Student: The target is a bacterial sensory rhodopsin transducer: MLNRQNKLKGKNMEKHGKRIWFFPDGDRPPFGDSPLKGHESVVVLNPNKEQAVIKITFYYEDKDPVVTDEIVVEAERVCCMKTHEKKYFKEKTQPLETQYALKVESSVPVIVQYGRLDSRQTNLAYYTVMGYAED

The starting nanobody, numbered sequentially along its chain, is: QVQLQESGGGLVQPGGSLRLSCAASGSTSSIVLMGWYRQAPGKQREQVATITSKGSTHYADSVKGRFTISRDNAKNTVYLQMNSLKPEDTAVYYCNAIFRGEDGRYASSWGQGTQVTVSS

Backbone model:
């Protein structure tokens, strides 16, 4: 099945990660007043020897999904994308304090983590989670 | 679907230059990334250079400063200008395109390859 394309390119027997990742609990906190700015991050590890092309879909409680432009993660690199950064999301940065979910799609298998720092309280709240992943 | 046709390979002395071309046809509006890979005998295929549909480029460390990828959108053609060629650049060079398939998922197409040989 893969032999026609892989015969010319060699076969990659080592597989790390998945091509589709879901994170159902997105909620962008404000920066707050702390020197440690509140934020949320989508972190993509590309362990492959080729670039990963990434597309993110945001799902909301009360409106249609929004899809990002393609984002490139270089071979053997990690990319930490904060959901407020226009560098990655342009006009599609996430609104503050709004329940949403996200799906990350990749052209090659990757490993994805979601994290959130809420620094509005003296006792900072931070967590990370690996999502639900499928091929 | 997307079809790719490569040209421009050949034999060149160390320090020389070659320009590879890759013409895309078919569902070209669905292409999100094009690039060049290479495979030397007995080695794994490696990514050499890529260019997004918006013009952003990426290069393997081994070719930075020597190779330049560019795109002519009117011709749906991608070029690889290879300067200061070394014997280590000897390989079959393959064009690749990543595009959105009819099912909405990413798919890829590959060219047949063009031989580049750098020998003294």
């Amino acid at each position: 099945m893969l032999n026609r394309q892989n015969k010319l390119k060699g076969k990659n027997m080592e597989k790390h990660g998945k091509r589709i990742w879901f994170f159902p609990d997105g909620d962008r906190p404000p920066f707050g007043d702390s020197p440690l700015k509140g934020h949320e991050s989508v972190v993509v590890l590309n362990p492959n020897k080729e670039q990963a092309v990434i597309k993110i879909t945001f799902y909301y409680e009360d409106k249609d999904p929004v899809v990002t432009d393609e984002i490139v993660v270089e071979a053997e690199r990690v990319c930490c994308m904060k959901t407020h950064e226009k560098k990655y999301f342009k006009e599609k940065t996430q609104p503050l304090e709004t329940q949403y979910a996200l799906k990350v799609e990749s052209s090659v298998p990757v490993i994805v983590q979601y994290g959130r720092l809420d620094s509005r309280q003296t006792n900072l709240a931070y967590y990370t989670v690996m999502g639900y992943a499928e091929d | 679907q997307v079809q790719l046709q490569e040209s421009g390979g050949g034999l060149v002395q160390p320090g020389g230059s070659l320009r590879l071309s890759c013409a895309a046809s078919g569902s070209t509006s669905s292409i999100v990334l094009m690039g060049w890979y290479r495979q030397a005998p007995g080695k794994q295929r490696e990514q050499v250079a890529t260019i997004t549909s918006k013009g952003s480029t990426h290069y393997a460390d081994s070719v930075k400063g020597r190779f330049t990828i560019s795109r002519d959108n009117a011709k749906n053609t991608v070029y690889l200008q290879m300067n200061s060629l070394k014997p280590e650049d000897t390989a079959v060079y393959y064009c690749n395109a990543i595009f959105r398939g009819e099912d909405g998922r990413y798919a890829s197409s590959w060219g047949q390859g063009t031989q580049v040989t750098v020998s003294s």

Tutor: All structures and binding outcomes here are computational predictions, and none has been measured.

Student: What does Arg105→Tyr in the binder's CDR3 do?

Tutor: It is predicted to be deleterious. Arg105 only grazes the target's Ile20 and Asp135, yet the tyrosine variant cannot be placed reliably. Such faint contacts don't explain the loss. The starting design remains the template, the best so far on which edits are made.

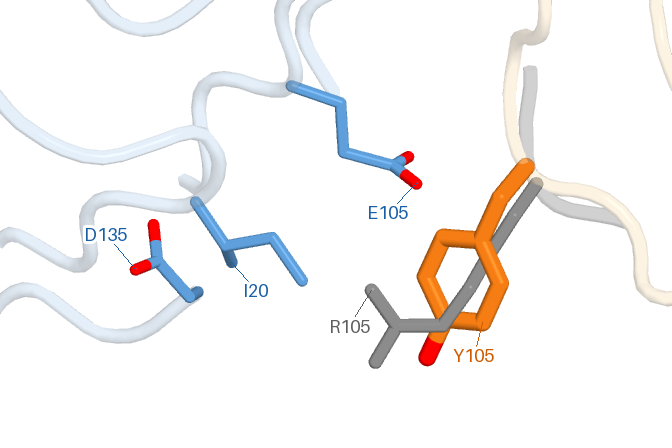
Arg105→Tyr, with the old side chain in gray, the new in orange, and target Ile20, Glu105 and Asp135 in blue. These views use one predicted model apiece and draw its polar contacts as dashes; the discussion ignores those that don't recur across predictions.

Student: What about Val32→His, Lys54→Tyr, His58→Thr and Arg105→Ile, across all three CDRs?

Tutor: Predicted affinity falls, so the template stays. In it, Val32 and His58 lie against target Glu70 and Glu74 respectively, and Lys54 forms a salt bridge with target Asp69. The variant's placement is uncertain. Removing positive charge beside this acidic patch may hurt, but no edit is isolated.

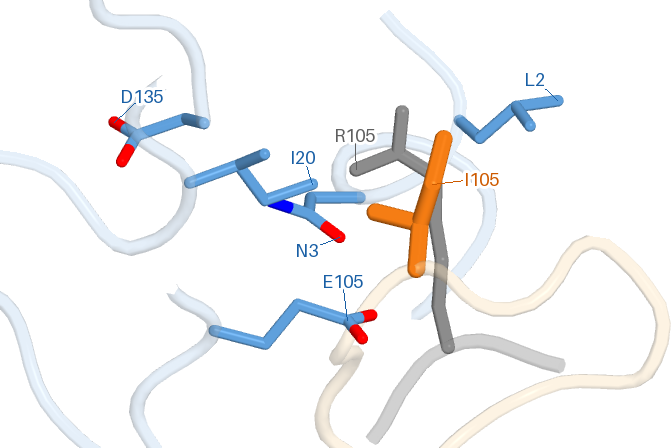
Arg105→Ile with target Ile20, Glu105 and Asp135.

Student: And Arg100→Tyr with Tyr106→Phe, both in CDR3?

Tutor: The pair is expected to enhance affinity and enters the template. Arg100 hardly reached target Lys55, a like charge, whereas Tyr100 rests against it and hydrogen-bonds to target Glu70. As the pose shifts, Phe106 gives up the old tyrosine's hydrogen bonds to target Arg19 and Glu70, keeps the target's Lys55, Ser106 and Ser107, and adds its Val53. Either edit could be responsible.

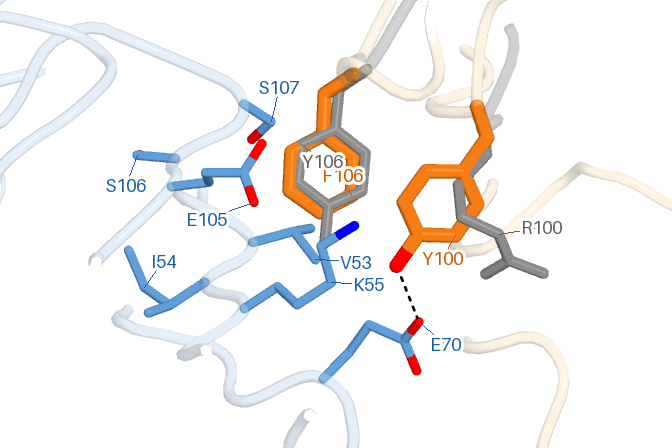
Tyr106→Phe and Arg100→Tyr with target Val53, Lys55, Glu70, Ser106 and Ser107.

Student: How does Phe106→Val fare?

Tutor: Predicted affinity falls sharply, and Phe106 stays. Its ring spans the target's Val53, Lys55, Ser106 and Ser107, while valine yields no dependable pose. A short, branched side chain probably cannot cover that surface.

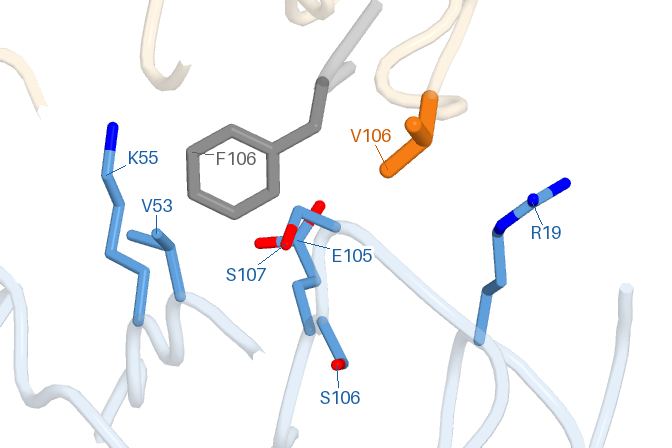
Phe106→Val with target Val53, Lys55, Ser106 and Ser107.

Student: What happens with His58→Lys in CDR2?

Tutor: It is predicted to be neutral and is not carried forward. Lysine still touches target Glu74 but lacks histidine's hydrogen bond to it. The binder also shifts, separating its Gln44 from target Lys49 and its Ile98 from target Val53, and breaking its salt bridge to target Asp69. The contacts don't show what offsets these losses.

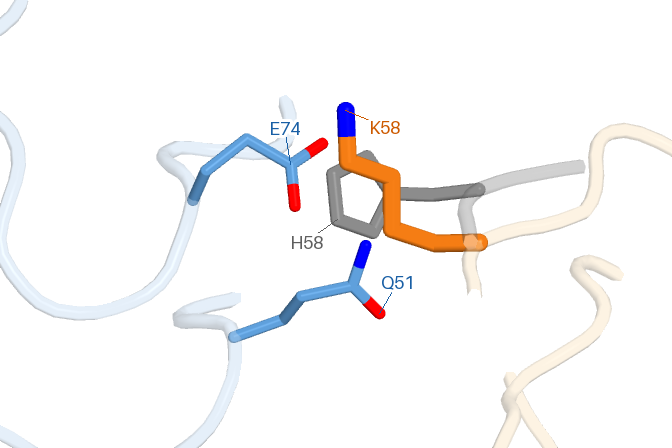
His58→Lys with target Gln51 and Glu74.

Student: And Phe106→Leu?

Tutor: That is predicted to be strongly deleterious, so the template holds. No convincing complex emerges. Leucine is hydrophobic and larger than valine, which suggests that the patch around target Val53 and Lys55 needs the ring's broad, flat shape as well as its nonpolar character.

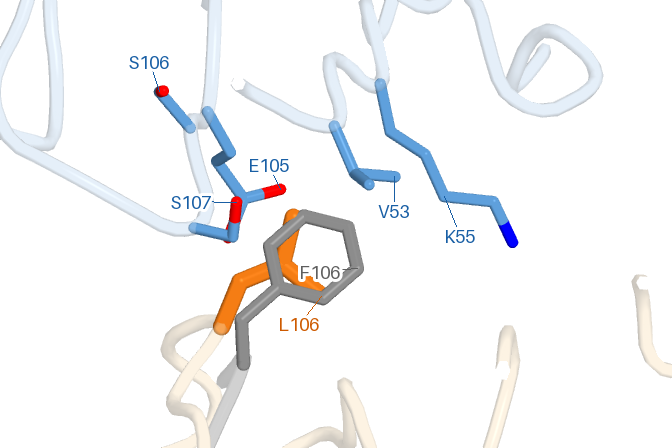
Phe106→Leu with target Val53, Lys55, Ser106 and Ser107.

Student: What about Leu33→Glu in CDR1 with Thr52→Phe in CDR2?

Tutor: This variant is expected to reduce affinity and is set aside. Leu33 sat against target Val53 and Thr52 just brushed target Val72; the new arrangement is unresolved. A charge facing valine could be costly, as could the added bulk at position 52.

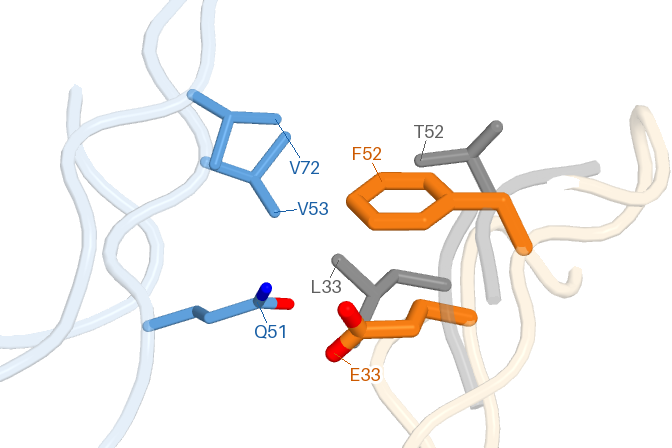
Leu33→Glu and Thr52→Phe with target Gln51, Val53 and Val72.

Student: Suppose Phe106→Leu comes with Ser108→Gly in CDR3?

Tutor: Predicted affinity falls steeply, and neither edit is kept. Ser108 had no stable target contact, and the variant has no reliable pose. Leucine alone behaves similarly, so losing the ring is probably explanation enough.

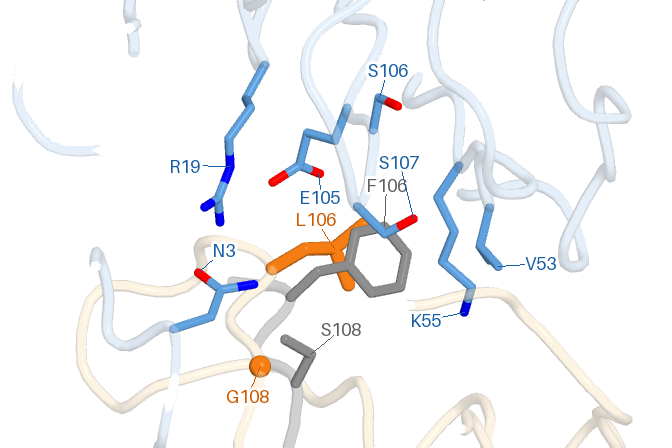
Phe106→Leu and Ser108→Gly with target Val53, Lys55, Ser106 and Ser107.

Student: What do Phe99→Tyr and Ser108→His do in that loop?

Tutor: Together they are predicted to be beneficial, giving a new template. Position 99 makes no lasting target contact either way, but His108 reaches the backbone of target Ser107 with a hydrogen bond that serine lacked.

The pose shifts too. Binder Tyr37 gains a hydrogen bond to target Glu50, binder Gln47 settles against the same residue, and binder His58 moves its packing from target Glu74 to Gln51. The binder's Gln44 and Thr50 lose their packing against target Lys49 and Gln51. Histidine's reach may help, though an indirect effect of Tyr99 is possible.

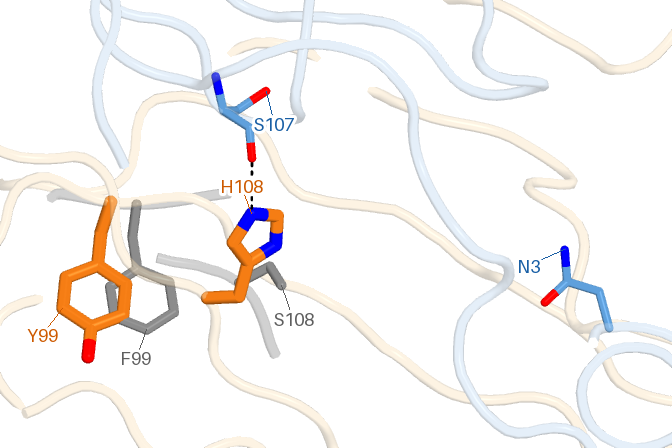
Ser108→His and Phe99→Tyr with target Asn3 and Ser107.

Student: How about Thr28→Val, Leu33→Met, Ser53→Arg and Gly104→Asp?

Tutor: Predicted affinity rises, and all four join the template. In CDR2, Arg53 forms a salt bridge with target Glu70, where serine had no steady partner. Met33 preserves the contact with target Val53, Asp104 preserves a backbone hydrogen bond to target Lys55, and position 28 stays out of the interface. Binder Phe106 also picks up target Ile54. The new charge pair is a plausible contributor, but the credit belongs to the set.

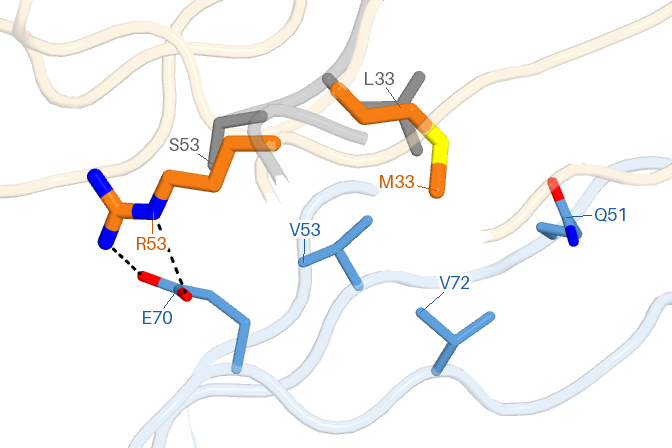
Leu33→Met and Ser53→Arg with target Gln51, Val53, Glu70 and Val72.

Student: And Met33→Ile with His108→Thr?

Tutor: They are expected to reduce affinity greatly, so both are dropped. Ile33 only skims target Val53 and Gln51, whereas methionine lay against the valine. Thr108 scarcely meets target Ser107 and loses the hydrogen bond to its backbone. Elsewhere the binder gains some packing but loses hydrogen bonds to target Glu50 and Glu74. Both new side chains are shorter and branch near the backbone, so they may lack reach.

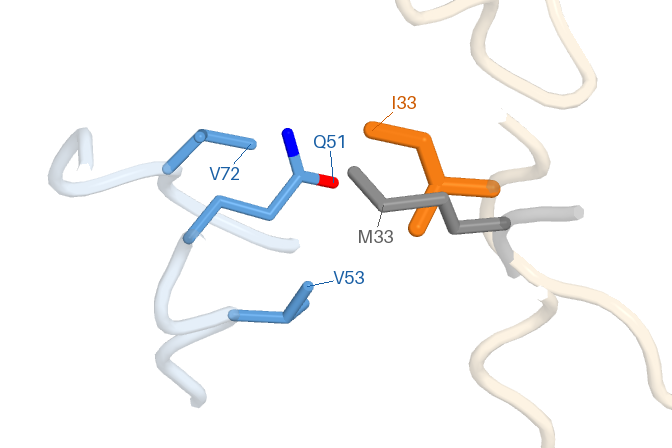
Met33→Ile with target Gln51, Val53 and Val72.

Student: What follows from Thr52→Asn and Phe106→Lys?

Tutor: A large fall in predicted affinity, leaving the template unchanged. Thr52 was marginal to the interface, while Phe106 covered target Val53 through Lys55 and Glu105 through Ser107. The variant cannot be positioned with confidence. Replacing the ring with a positive charge near target Lys55 is the likelier cause.

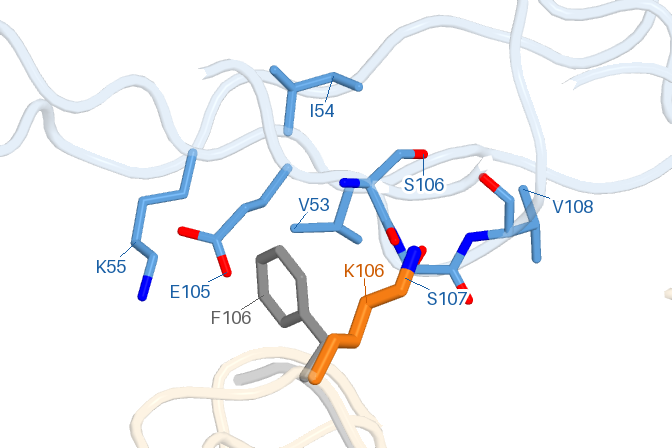
Phe106→Lys, laid onto the template's pose, with target Val53, Lys55, Glu105 and Ser107.

Student: What about His58→Asn, Tyr100→Lys, Asp104→Glu and Phe106→Leu?

Tutor: The combination is predicted to be highly deleterious and is not adopted. Its pose is uncertain, and it removes the side chains that hydrogen-bonded to target Glu74 and Glu70. Phe106→Leu was already damaging alone, so this says little about the other edits.

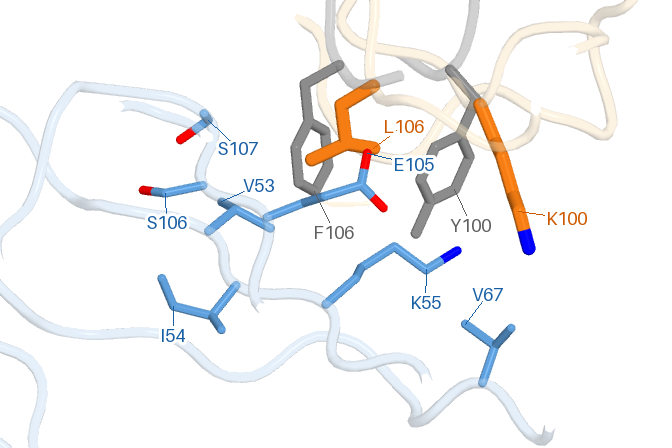
Phe106→Leu and Tyr100→Lys with target Val53, Ile54, Lys55 and Ser107.

Student: And Arg53→Ser, Tyr100→Asn, Asp104→Gly and Arg105→Gln?

Tutor: Predicted affinity falls a long way, so the template stands. Target Glu70 loses both its salt bridge with Arg53 and its hydrogen bond with Tyr100. Asn100 hydrogen-bonds to target Lys55 instead of lying against it, Gly104 retains the backbone bond, and Gln105 makes firmer contact with target Ile20. Those gains apparently cannot make up for releasing Glu70 and removing the ring.

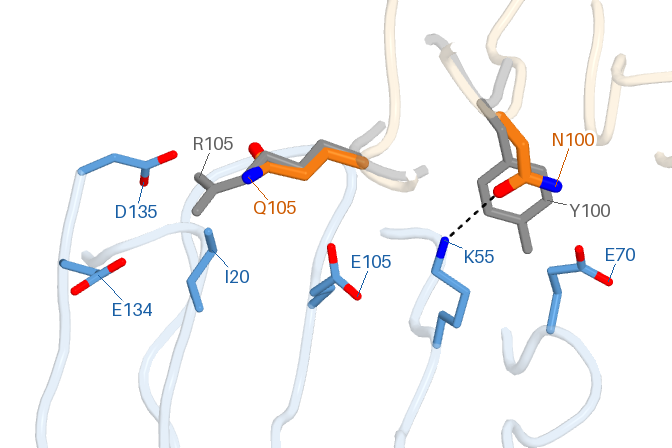
Tyr100→Asn and Arg105→Gln with target Ile20, Lys55, Glu70 and Asp135.

Student: How do Thr50→Ile, Thr52→Gln, Arg53→Ile and Phe106→Tyr fare?

Tutor: They are expected to reduce affinity severely, and none is retained. No trustworthy pose emerges. Isoleucine side chains can supply neither Thr50's hydrogen bond to target Gln51 nor Arg53's salt bridge to target Glu70. Tyr106 was accommodated in the starting design, so the lost polar contacts may matter more, though the edits aren't separated.

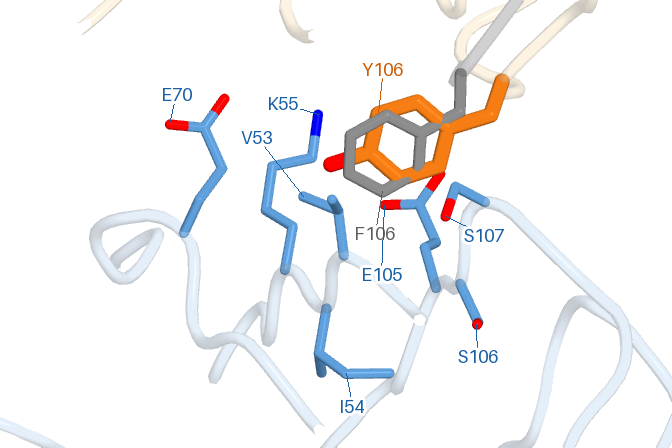
Phe106→Tyr with target Val53, Lys55, Glu70 and Ser107.

Student: What does His58→Tyr do?

Tutor: It is predicted to be beneficial, and this variant becomes the template. Tyrosine keeps histidine's contact with target Gln51 but loses the hydrogen bond to target Glu74. The larger ring may fit the glutamine better, although the contacts alone don't explain the gain.

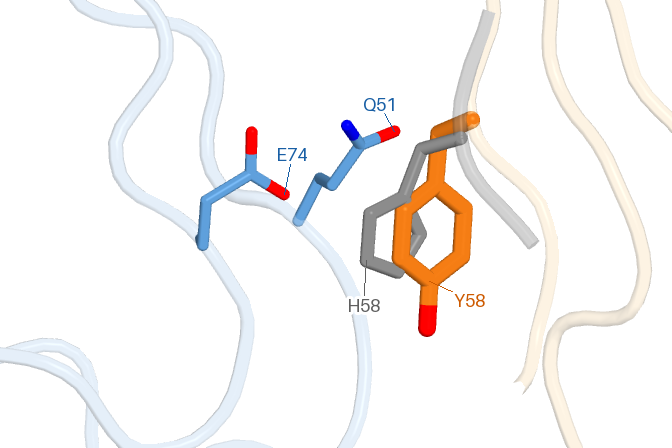
His58→Tyr with target Gln51 and Glu74.

Student: And Ile98→Gly, Tyr100→Leu, Arg105→Leu and Phe106→Ala, all in CDR3?

Tutor: Predicted affinity falls heavily, and the template is kept. There, Ile98 touches target Ser107, Tyr100 engages target Lys55 and Glu70, Arg105 hydrogen-bonds to the backbone of target Asp135, and Phe106 spans two target strands. The variant has no clear binding mode, probably because so much of the loop's contact surface disappears at once.

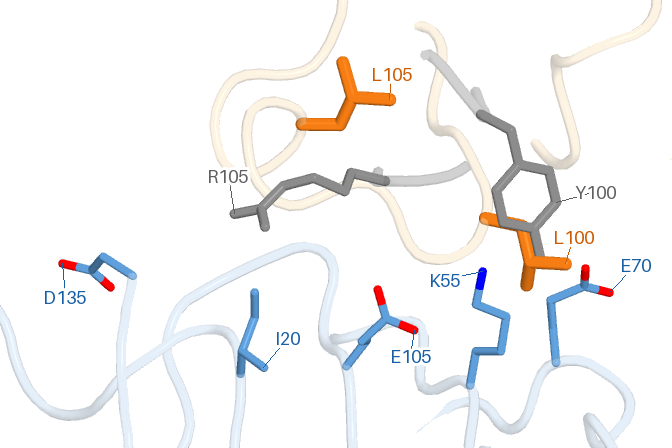
Tyr100→Leu and Arg105→Leu, laid onto the template's pose, with target Ile20, Lys55, Glu70 and Asp135.

Student: Which design is best overall?

Tutor: The current template, with a confidently modelled interface and predicted affinity far above the start. It carries Thr28→Val, Leu33→Met, Ser53→Arg, His58→Tyr, Phe99→Tyr, Arg100→Tyr, Gly104→Asp, Tyr106→Phe and Ser108→His.

Its sequence is: QVQLQESGGGLVQPGGSLRLSCAASGSVSSIVMMGWYRQAPGKQREQVATITRKGSTYYADSVKGRFTISRDNAKNTVYLQMNSLKPEDTAVYYCNAIYYGEDDRFAHSWGQGTQVTVSS

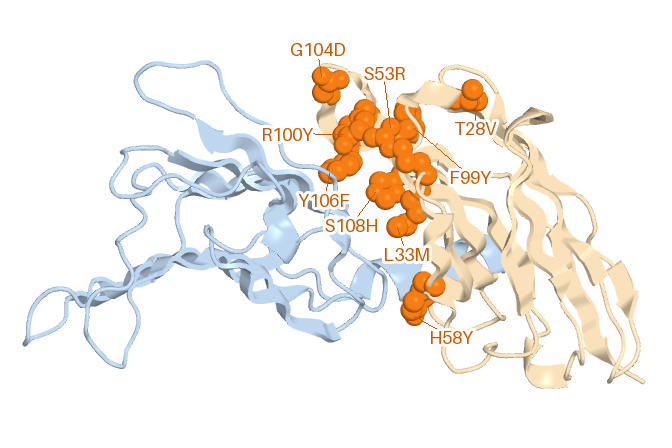
The final complex, with the target in pale blue, the binder in pale orange, and side chains that differ from the start as orange spheres.

Student: So what does this target want from a binder?

Tutor: The predictions most clearly favor phenylalanine at binder position 106, spread over the strands bearing target Val53, Lys55 and Ser106, and tyrosine at binder position 58, against target Gln51. Single edits support both.

Grouped edits suggest meeting the target's acidic Asp69 and Glu70 with the binder's positive Lys54 and Arg53 and its hydrogen-bonding Tyr100. They also favor a long nonpolar side chain at position 33 against target Val53, histidine at 108 reaching target Ser107, and a small polar residue at 50 for target Gln51.

The predictions argue against aliphatic or charged replacements for Phe106 and, less certainly, against a charge at 33, short β-branched residues at 33 and 108, and removing the partners of the target's acidic loop.